# Designing a nanobody against a DUF1801 protein

The target is a DUF1801 domain-containing protein from the Terrabacteria group.

Target sequence: MAAPTTVDEYMAALPPERRAAVEHLRQTVRAAAPEATETISYLMPAFRTHGQFLVSFAAFKNHYSLFPASEAVIEALGEALTPYLAGKGTIRFPADTPIPTAIVTKIVKVRLAENEARAASEEVGERPRIPARTHPSEV

Starting nanobody, numbered sequentially along the chain: DVQLVESGGGLVQPGGSLRLSCAASESIFSHFLMAWYRQGPGEQRELVAVIANAGDTPYADSVKGRFTISRDNAKNMVYLLMSNLRPEDTAVYYCNRDPNAPWGQGTQVTVSS

Structure prediction before any mutation:
Amino acid sequence: MAAPTTVDEYMAALPPERRAAVEHLRQTVRAAAPEATETISYLMPAFRTHGQFLVSFAAFKNHYSLFPASEAVIEALGEALTPYLAGKGTIRFPADTPIPTAIVTKIVKVRLAENEARAASEEVGERPRIPARTHPSEV
Amino acid sequence: DVQLVESGGGLVQPGGSLRLSCAASESIFSHFLMAWYRQGPGEQRELVAVIANAGDTPYADSVKGRFTISRDNAKNMVYLLMSNLRPEDTAVYYCNRDPNAPWGQGTQVTVSS
């Protein structure tokens, strides 16, 4: 089997301590977003809701990465997220400390709310409608 | 809505090397993951390598140890260094942030056997 097609396959290739941490991330996401569908995306464990990317995560040599740190996630978590931000859009948890479950849970819930909002907007936008700019209406 | 320009493809013998380049607009480049995809003759487009803004790099198993993805955040460039090339690496190579975004023209890599 050349590349993992399931999260279980991805996990099997990890050293035991990395596997335990990624399993913890996996279960934290499941608890926070029980309707999410588990898959492999970007060559990493990923979850989707409402047909949209929710989060992905992976183990690396000295850290675990969680994606994405959207603007909504950054705003909602504020200073609590600052120690873990890497670049724009990446959250890193050092491998030598426990992954903070409460932070991961909040990230997932913010992402879930973003996907729910996008799905509601896409339902409205998918039907041909008279746009507000051609027939202005009160908001 | 990202303007993407791939370059650096060409004809190369088996065992050879090529370096692909991808230029993208700052707004999309600096937020998320960037990736290289490829589409071989008669095949579906497949994900080859991923790079996060911070430099994290997952690879497809078929290219691990042979390909290296990298980025220059100051220039909004993504690169794919391909070494030990094989005939099965023959494809049009594309960069993108995700498969639902508009695609560039790609760059042809041909490895003659």

Every structure and binding outcome here is a computed prediction rather than a measurement.

## CDR1 and CDR2

The first candidate changes the binder's S to Q at position 30 and A to E at position 54. S30 grazes target K88, while A54 rests against A86 and T90 and hydrogen-bonds to R92 through its backbone. The result is predicted to be a poorer binder than the starting design, which remains the incumbent. No reliable pose emerges; glutamate may crowd position 54, but either mutation could be responsible.

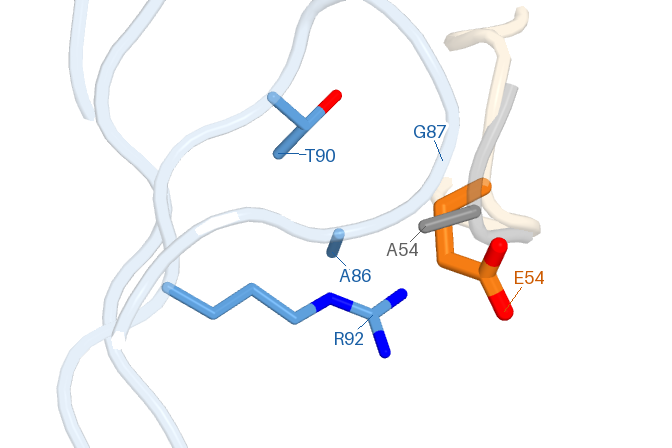
A to E at position 54 near target A86, T90 and R92, with the old side chain gray, the new one orange and target residues blue. Only one of the repeated predictions is pictured each time, with dashes for its possible hydrogen bonds; only those that persist from model to model count as bonds in the text.

Next come H to W at position 31 and A to L at position 52. In CDR1, H31 brushes target E71 and G89; in CDR2, A52 contacts F67. Calculations indicate that the pair favors complex formation, and both are kept. W31 finds no consistent partner and binder F32 loses P68, but L52 reaches M44 as well as F67. Better hydrophobic filling is a plausible, though unisolated, explanation.

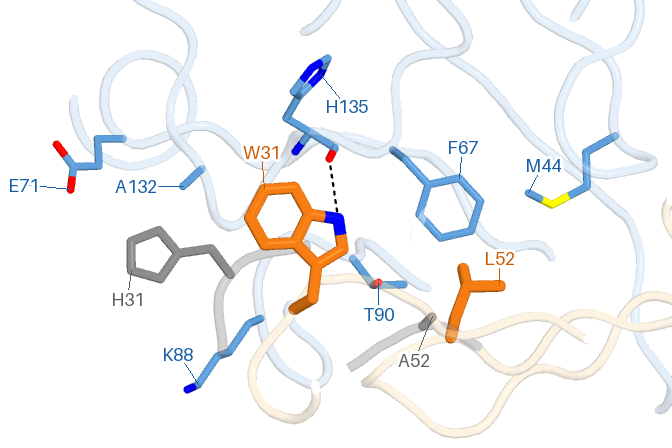
A to L at position 52 and H to W at position 31, with target M44, F67, E71 and H135.

We then try F to Y at position 32 and G to P at position 55. F32 now lies against target F67 and P136, and G55 skims R92. This variant is predicted to bind far less tightly than the incumbent. It cannot be placed with confidence, perhaps because proline restricts a backbone that needs glycine's freedom.

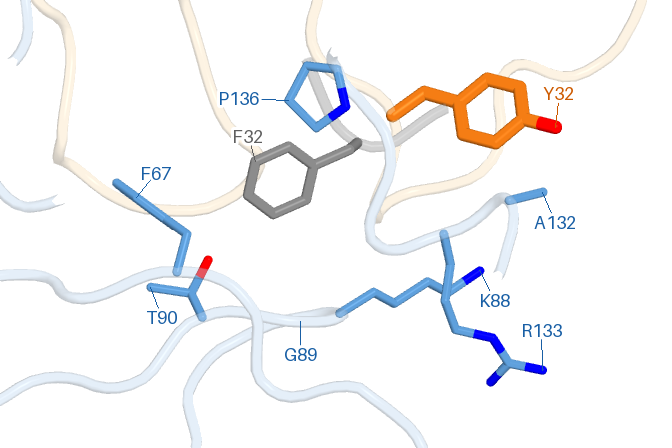
F to Y at position 32, overlaid on the earlier pose, near target F67, G89 and P136.

The next mutation is P to V at position 58, where the CDR2 proline meets target L43, M44 and F60. The result is modelled as a far better binder and becomes the incumbent. Valine keeps the same partners while the nanobody repositions. Its branched side chain, or a freer backbone, may fit this hydrophobic patch better.

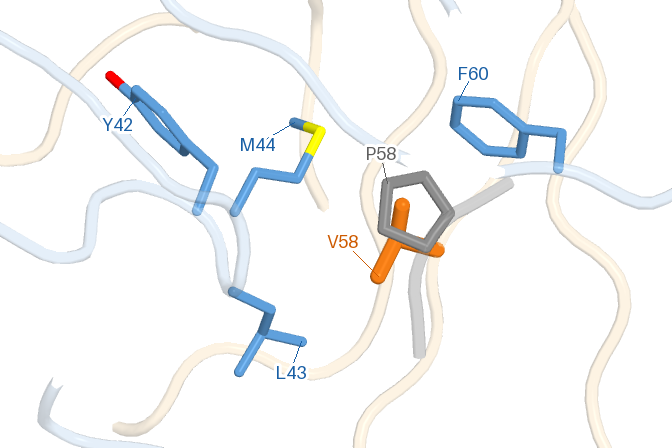
P to V at position 58, with target L43, M44 and F60.

With N to K at position 53, we replace an asparagine that leans on target K88 and hydrogen-bonds to its backbone. The calculations say this disfavors the complex. K53 hardly reaches K88, the pose moves, and binder F32, L33 and A54 lose target F53, F67 and A86, respectively. The lost hydrogen bond and repulsion between lysines are reasonable suspects.

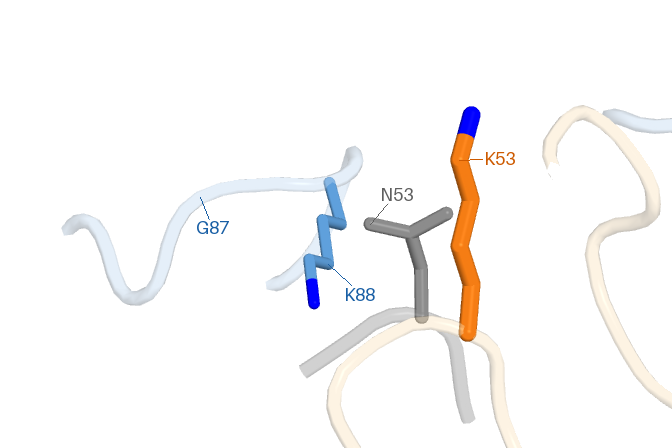
N to K at position 53, beside target G87 and K88.

Another candidate combines F to D at position 32 with L to Y at position 33. F32 contacts target F53, F67 and P68, and L33 contacts Y42 and F67. It is expected to bind far less tightly. In a rearranged complex, D32 meets R133, Y33 adds H135, and binder A35 and N53 gain Y42 and G87. These gains may not repay losing F32's hydrophobic contacts.

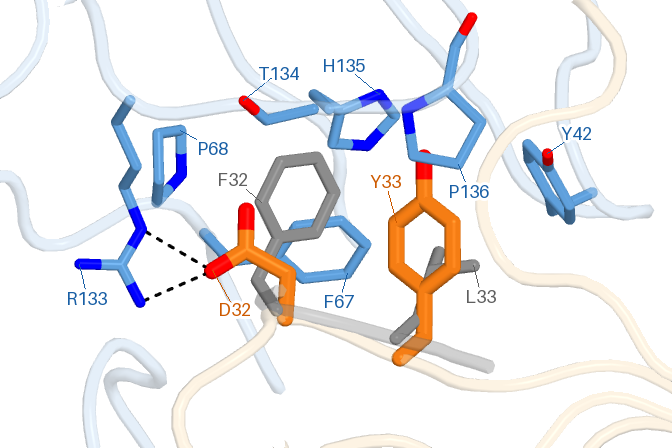
F to D at position 32 and L to Y at position 33, with target Y42, F67, R133 and H135.

Back in CDR2, we make A to S at position 54 and T to P at position 57. A54 still contacts target A86, T90 and R92, while T57 only grazes F60. This is predicted to be a better binder, and both mutations carry forward. Their own contacts are unchanged, but binder N53 gains a hydrogen bond to T90 and D56 reaches H63. Together they may subtly reshape the loop.

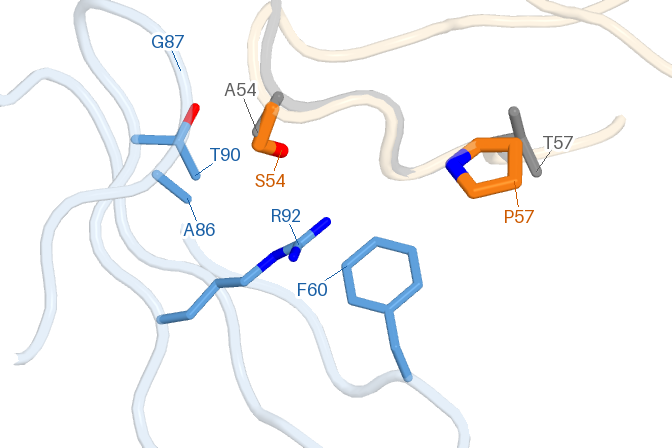
A to S at position 54 and T to P at position 57, with target F60, A86, T90 and R92.

## Around the target's Y42, F67 and R92

The following candidate carries G to L at position 55 and R to K at position 97. G55 lightly touches target R92, and R97, in CDR3, hydrogen-bonds through its backbone to Y42. Modelling indicates that the pair strongly disfavors the complex. L55 has no lasting contact, and K97 loses the hydrogen bond. As the nanobody moves, its F32 gains G89, but W31 loses P136, L33 loses F67 and N53 loses its bond to T90. Either mutation could have disturbed the fit.

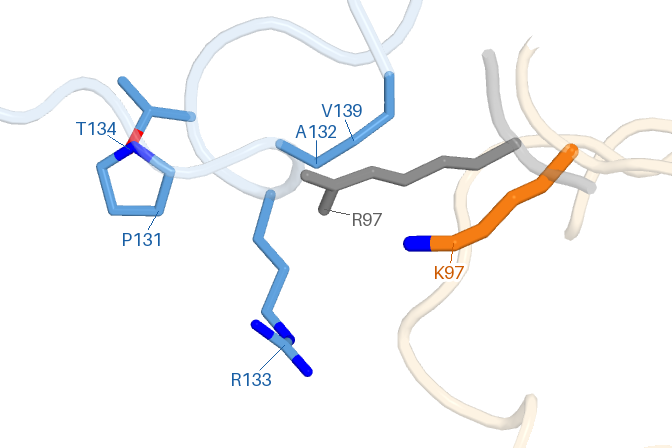
R to K at position 97, with target P131, R133, T134 and V139.

We next make V to A at position 50, a CDR2 residue lying against target Y42. Taken alone, this variant is predicted to bind less tightly than the incumbent. A50 still touches Y42 and binder F32 gains G89, but V58 loses L43. Valine's extra bulk probably supports the hydrophobic cluster.

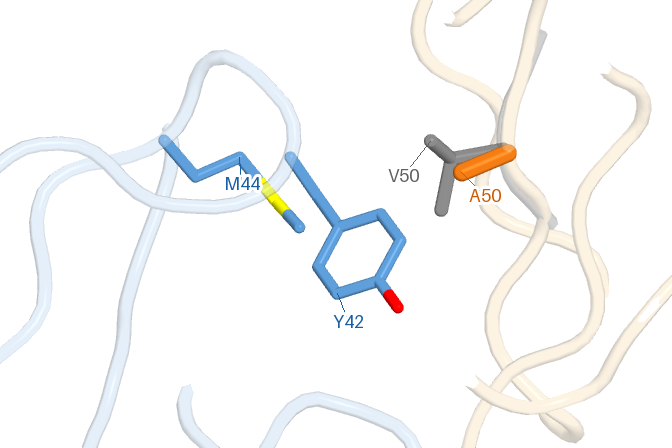
V to A at position 50, with target Y42 and M44.

L to D at position 33 replaces the leucine contacting target Y42 and F67. This is expected to be a far poorer binder, and no dependable pose is found. Burying a carboxylate against aromatic rings would cost it water without supplying a countercharge.

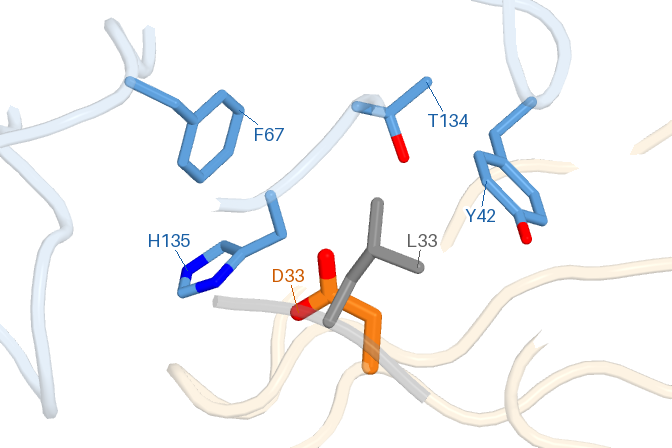
L to D at position 33, with target Y42, F67 and H135.

Now we pair L to N at position 52 with G to Y at position 55. L52 rests on target F67, and G55 brushes R92. Calculations indicate that this strongly disfavors complex formation. The placement is too uncertain to read contacts from, but a polar amide against F67 and a ring replacing glycine are both plausible liabilities.

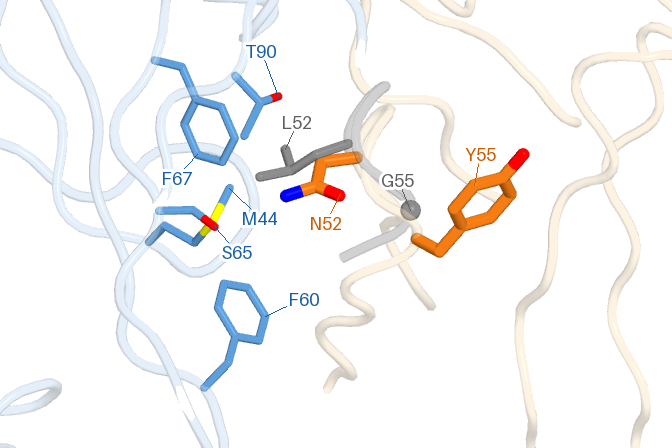
L to N at position 52 and G to Y at position 55, with target M44, F60, S65 and F67.

S to Y at position 54 alters the residue nestled against target A86 and T90, with its backbone bonded to R92. On its own, this variant is predicted to bind far less tightly. Y54 retains only A86, while binder W31 loses P136 and L33 loses F67. The site seems to need a small residue, consistent with the earlier glutamate candidate.

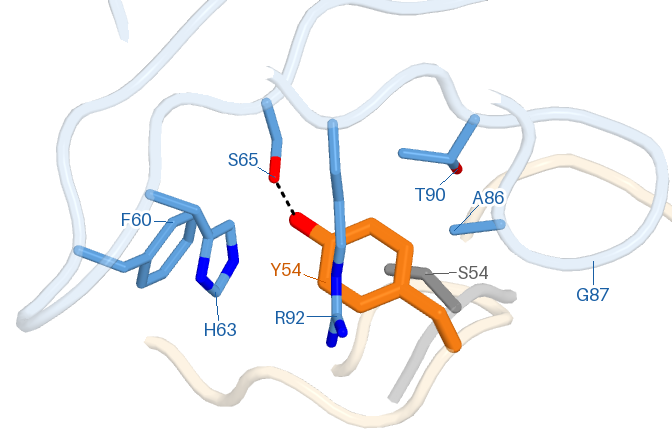
S to Y at position 54, with target A86, T90 and R92.

## CDR1, CDR3 and the target's C-terminal tail

The next candidate has L to V at position 33 and N to H at position 100. L33 contacts target Y42 and F67; N100, in CDR3, has no regular partner. The variant is modelled as a far poorer binder than the incumbent. Yet V33 keeps both partners and H100 gains V139, so the contacts do not explain the result.

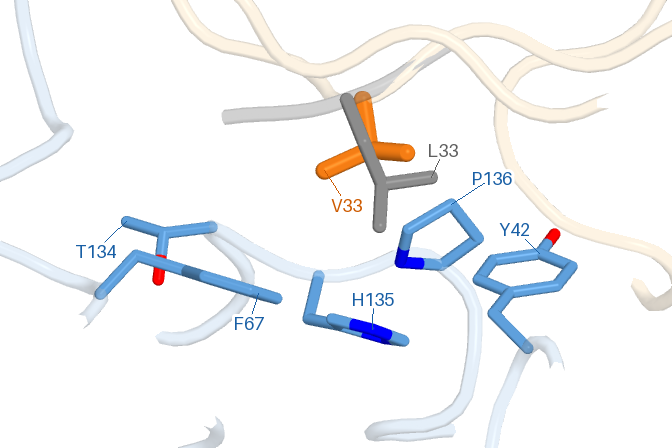
L to V at position 33, with target Y42, F67, H135 and P136.

We then combine G to F at position 55 with D to T at position 98. G55 grazes target R92, and D98 grazes Y42. The computed complex is strongly disfavored, with no trustworthy pose. Every replacement of G55 has fared badly, suggesting a need for glycine, although each came with another mutation.

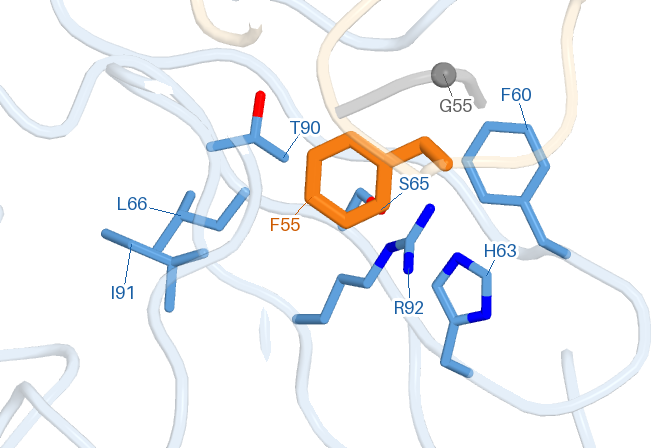
G to F at position 55, overlaid on the earlier pose, near target F60, H63, S65 and R92.

Then come L to W at position 33 and N to S at position 53. L33 sits on target Y42 and F67, while N53 touches K88 and hydrogen-bonds to T90 and the G89 backbone. This variant is expected to bind far less tightly. W33 adds M44 and P136, and S53 bonds to the K88 backbone instead. The pose changes: binder W31 trades P136 for K88, S54 loses A86, and D56 loses H63. The larger ring may displace CDR2, or serine may anchor it less well.

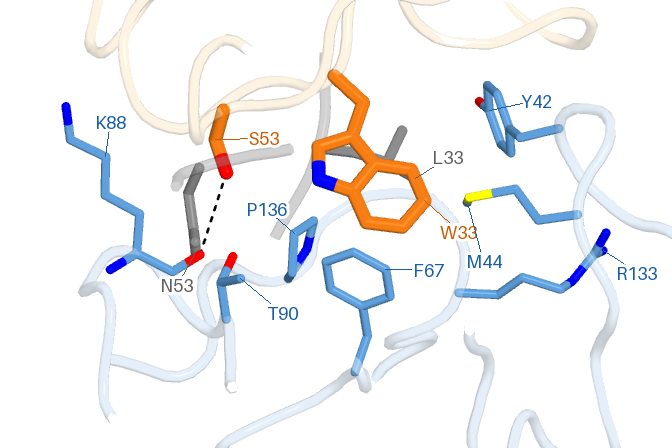
L to W at position 33 and N to S at position 53, with target Y42, M44, F67 and K88.

Another pair is F to L at position 32 and A to I at position 101. F32 contacts target F53 and F67, whereas A101 in CDR3 has no stable contact. This is predicted to be a better binder, and it becomes the incumbent. L32 lies against G89 and the tail residues S137, E138 and V139, forming a backbone-to-backbone hydrogen bond with S137. Binder A35 gains Y42, N53 loses its T90 bond, and I101 stays unengaged. Engaging the tail may explain the gain, though neither mutation is tested alone.

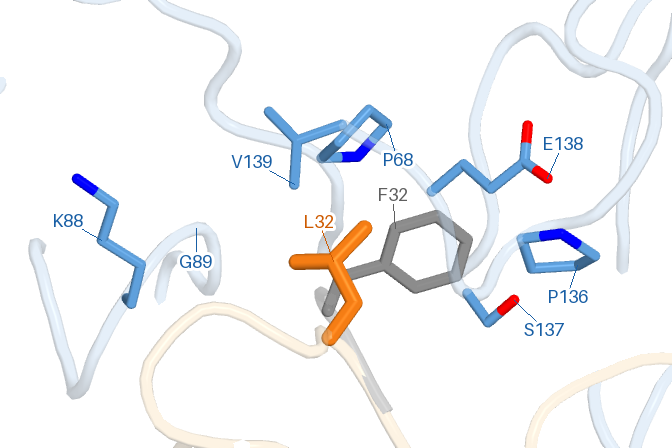
F to L at position 32, with target G89, S137, E138 and V139.

## The resulting interface

That last candidate is the best overall, with a confidently modelled interface and far better predicted binding than the start. It carries the mutations to W31, L32, L52, S54, P57, V58 and I101.

Final sequence: DVQLVESGGGLVQPGGSLRLSCAASESIFSWLLMAWYRQGPGEQRELVAVILNSGDPVYADSVKGRFTISRDNAKNMVYLLMSNLRPEDTAVYYCNRDPNIPWGQGTQVTVSS

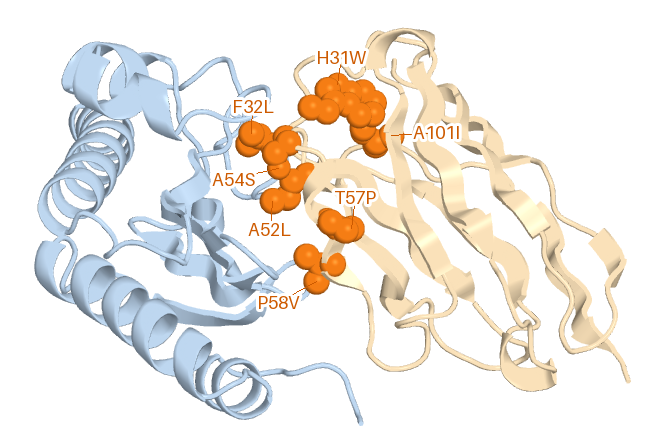
The final complex, with the target pale blue, the binder pale orange and side chains that differ from the start as orange spheres.

The predictions favor medium-sized aliphatic residues on the target's hydrophobic surface. Binder L33, V50 and framework L47 gather around Y42, L52 covers F67, and V58 meets L43, M44 and F60. Valine at 58 is the clearest individual gain. At the edge, L32 engages the target's tail.

They also favor a compact polar CDR2, with N53 bonded to the target's K88 backbone and a small residue at 54 beside A86 and T90. Binder D56 forms a salt bridge with R92 and hydrogen bonds with H63 and S65, while R97 bonds through its backbone to Y42. D56 is never varied, so its importance is inferred from the model, as is possible repulsion between binder D98 and target E138.

The predictions argue against aspartate at 33, alanine at 50, lysine at 53 and bulk at 54. Less certainly, since the evidence comes from paired mutations, they discourage resizing L33, putting a polar residue at 32 or 52, and replacing G55.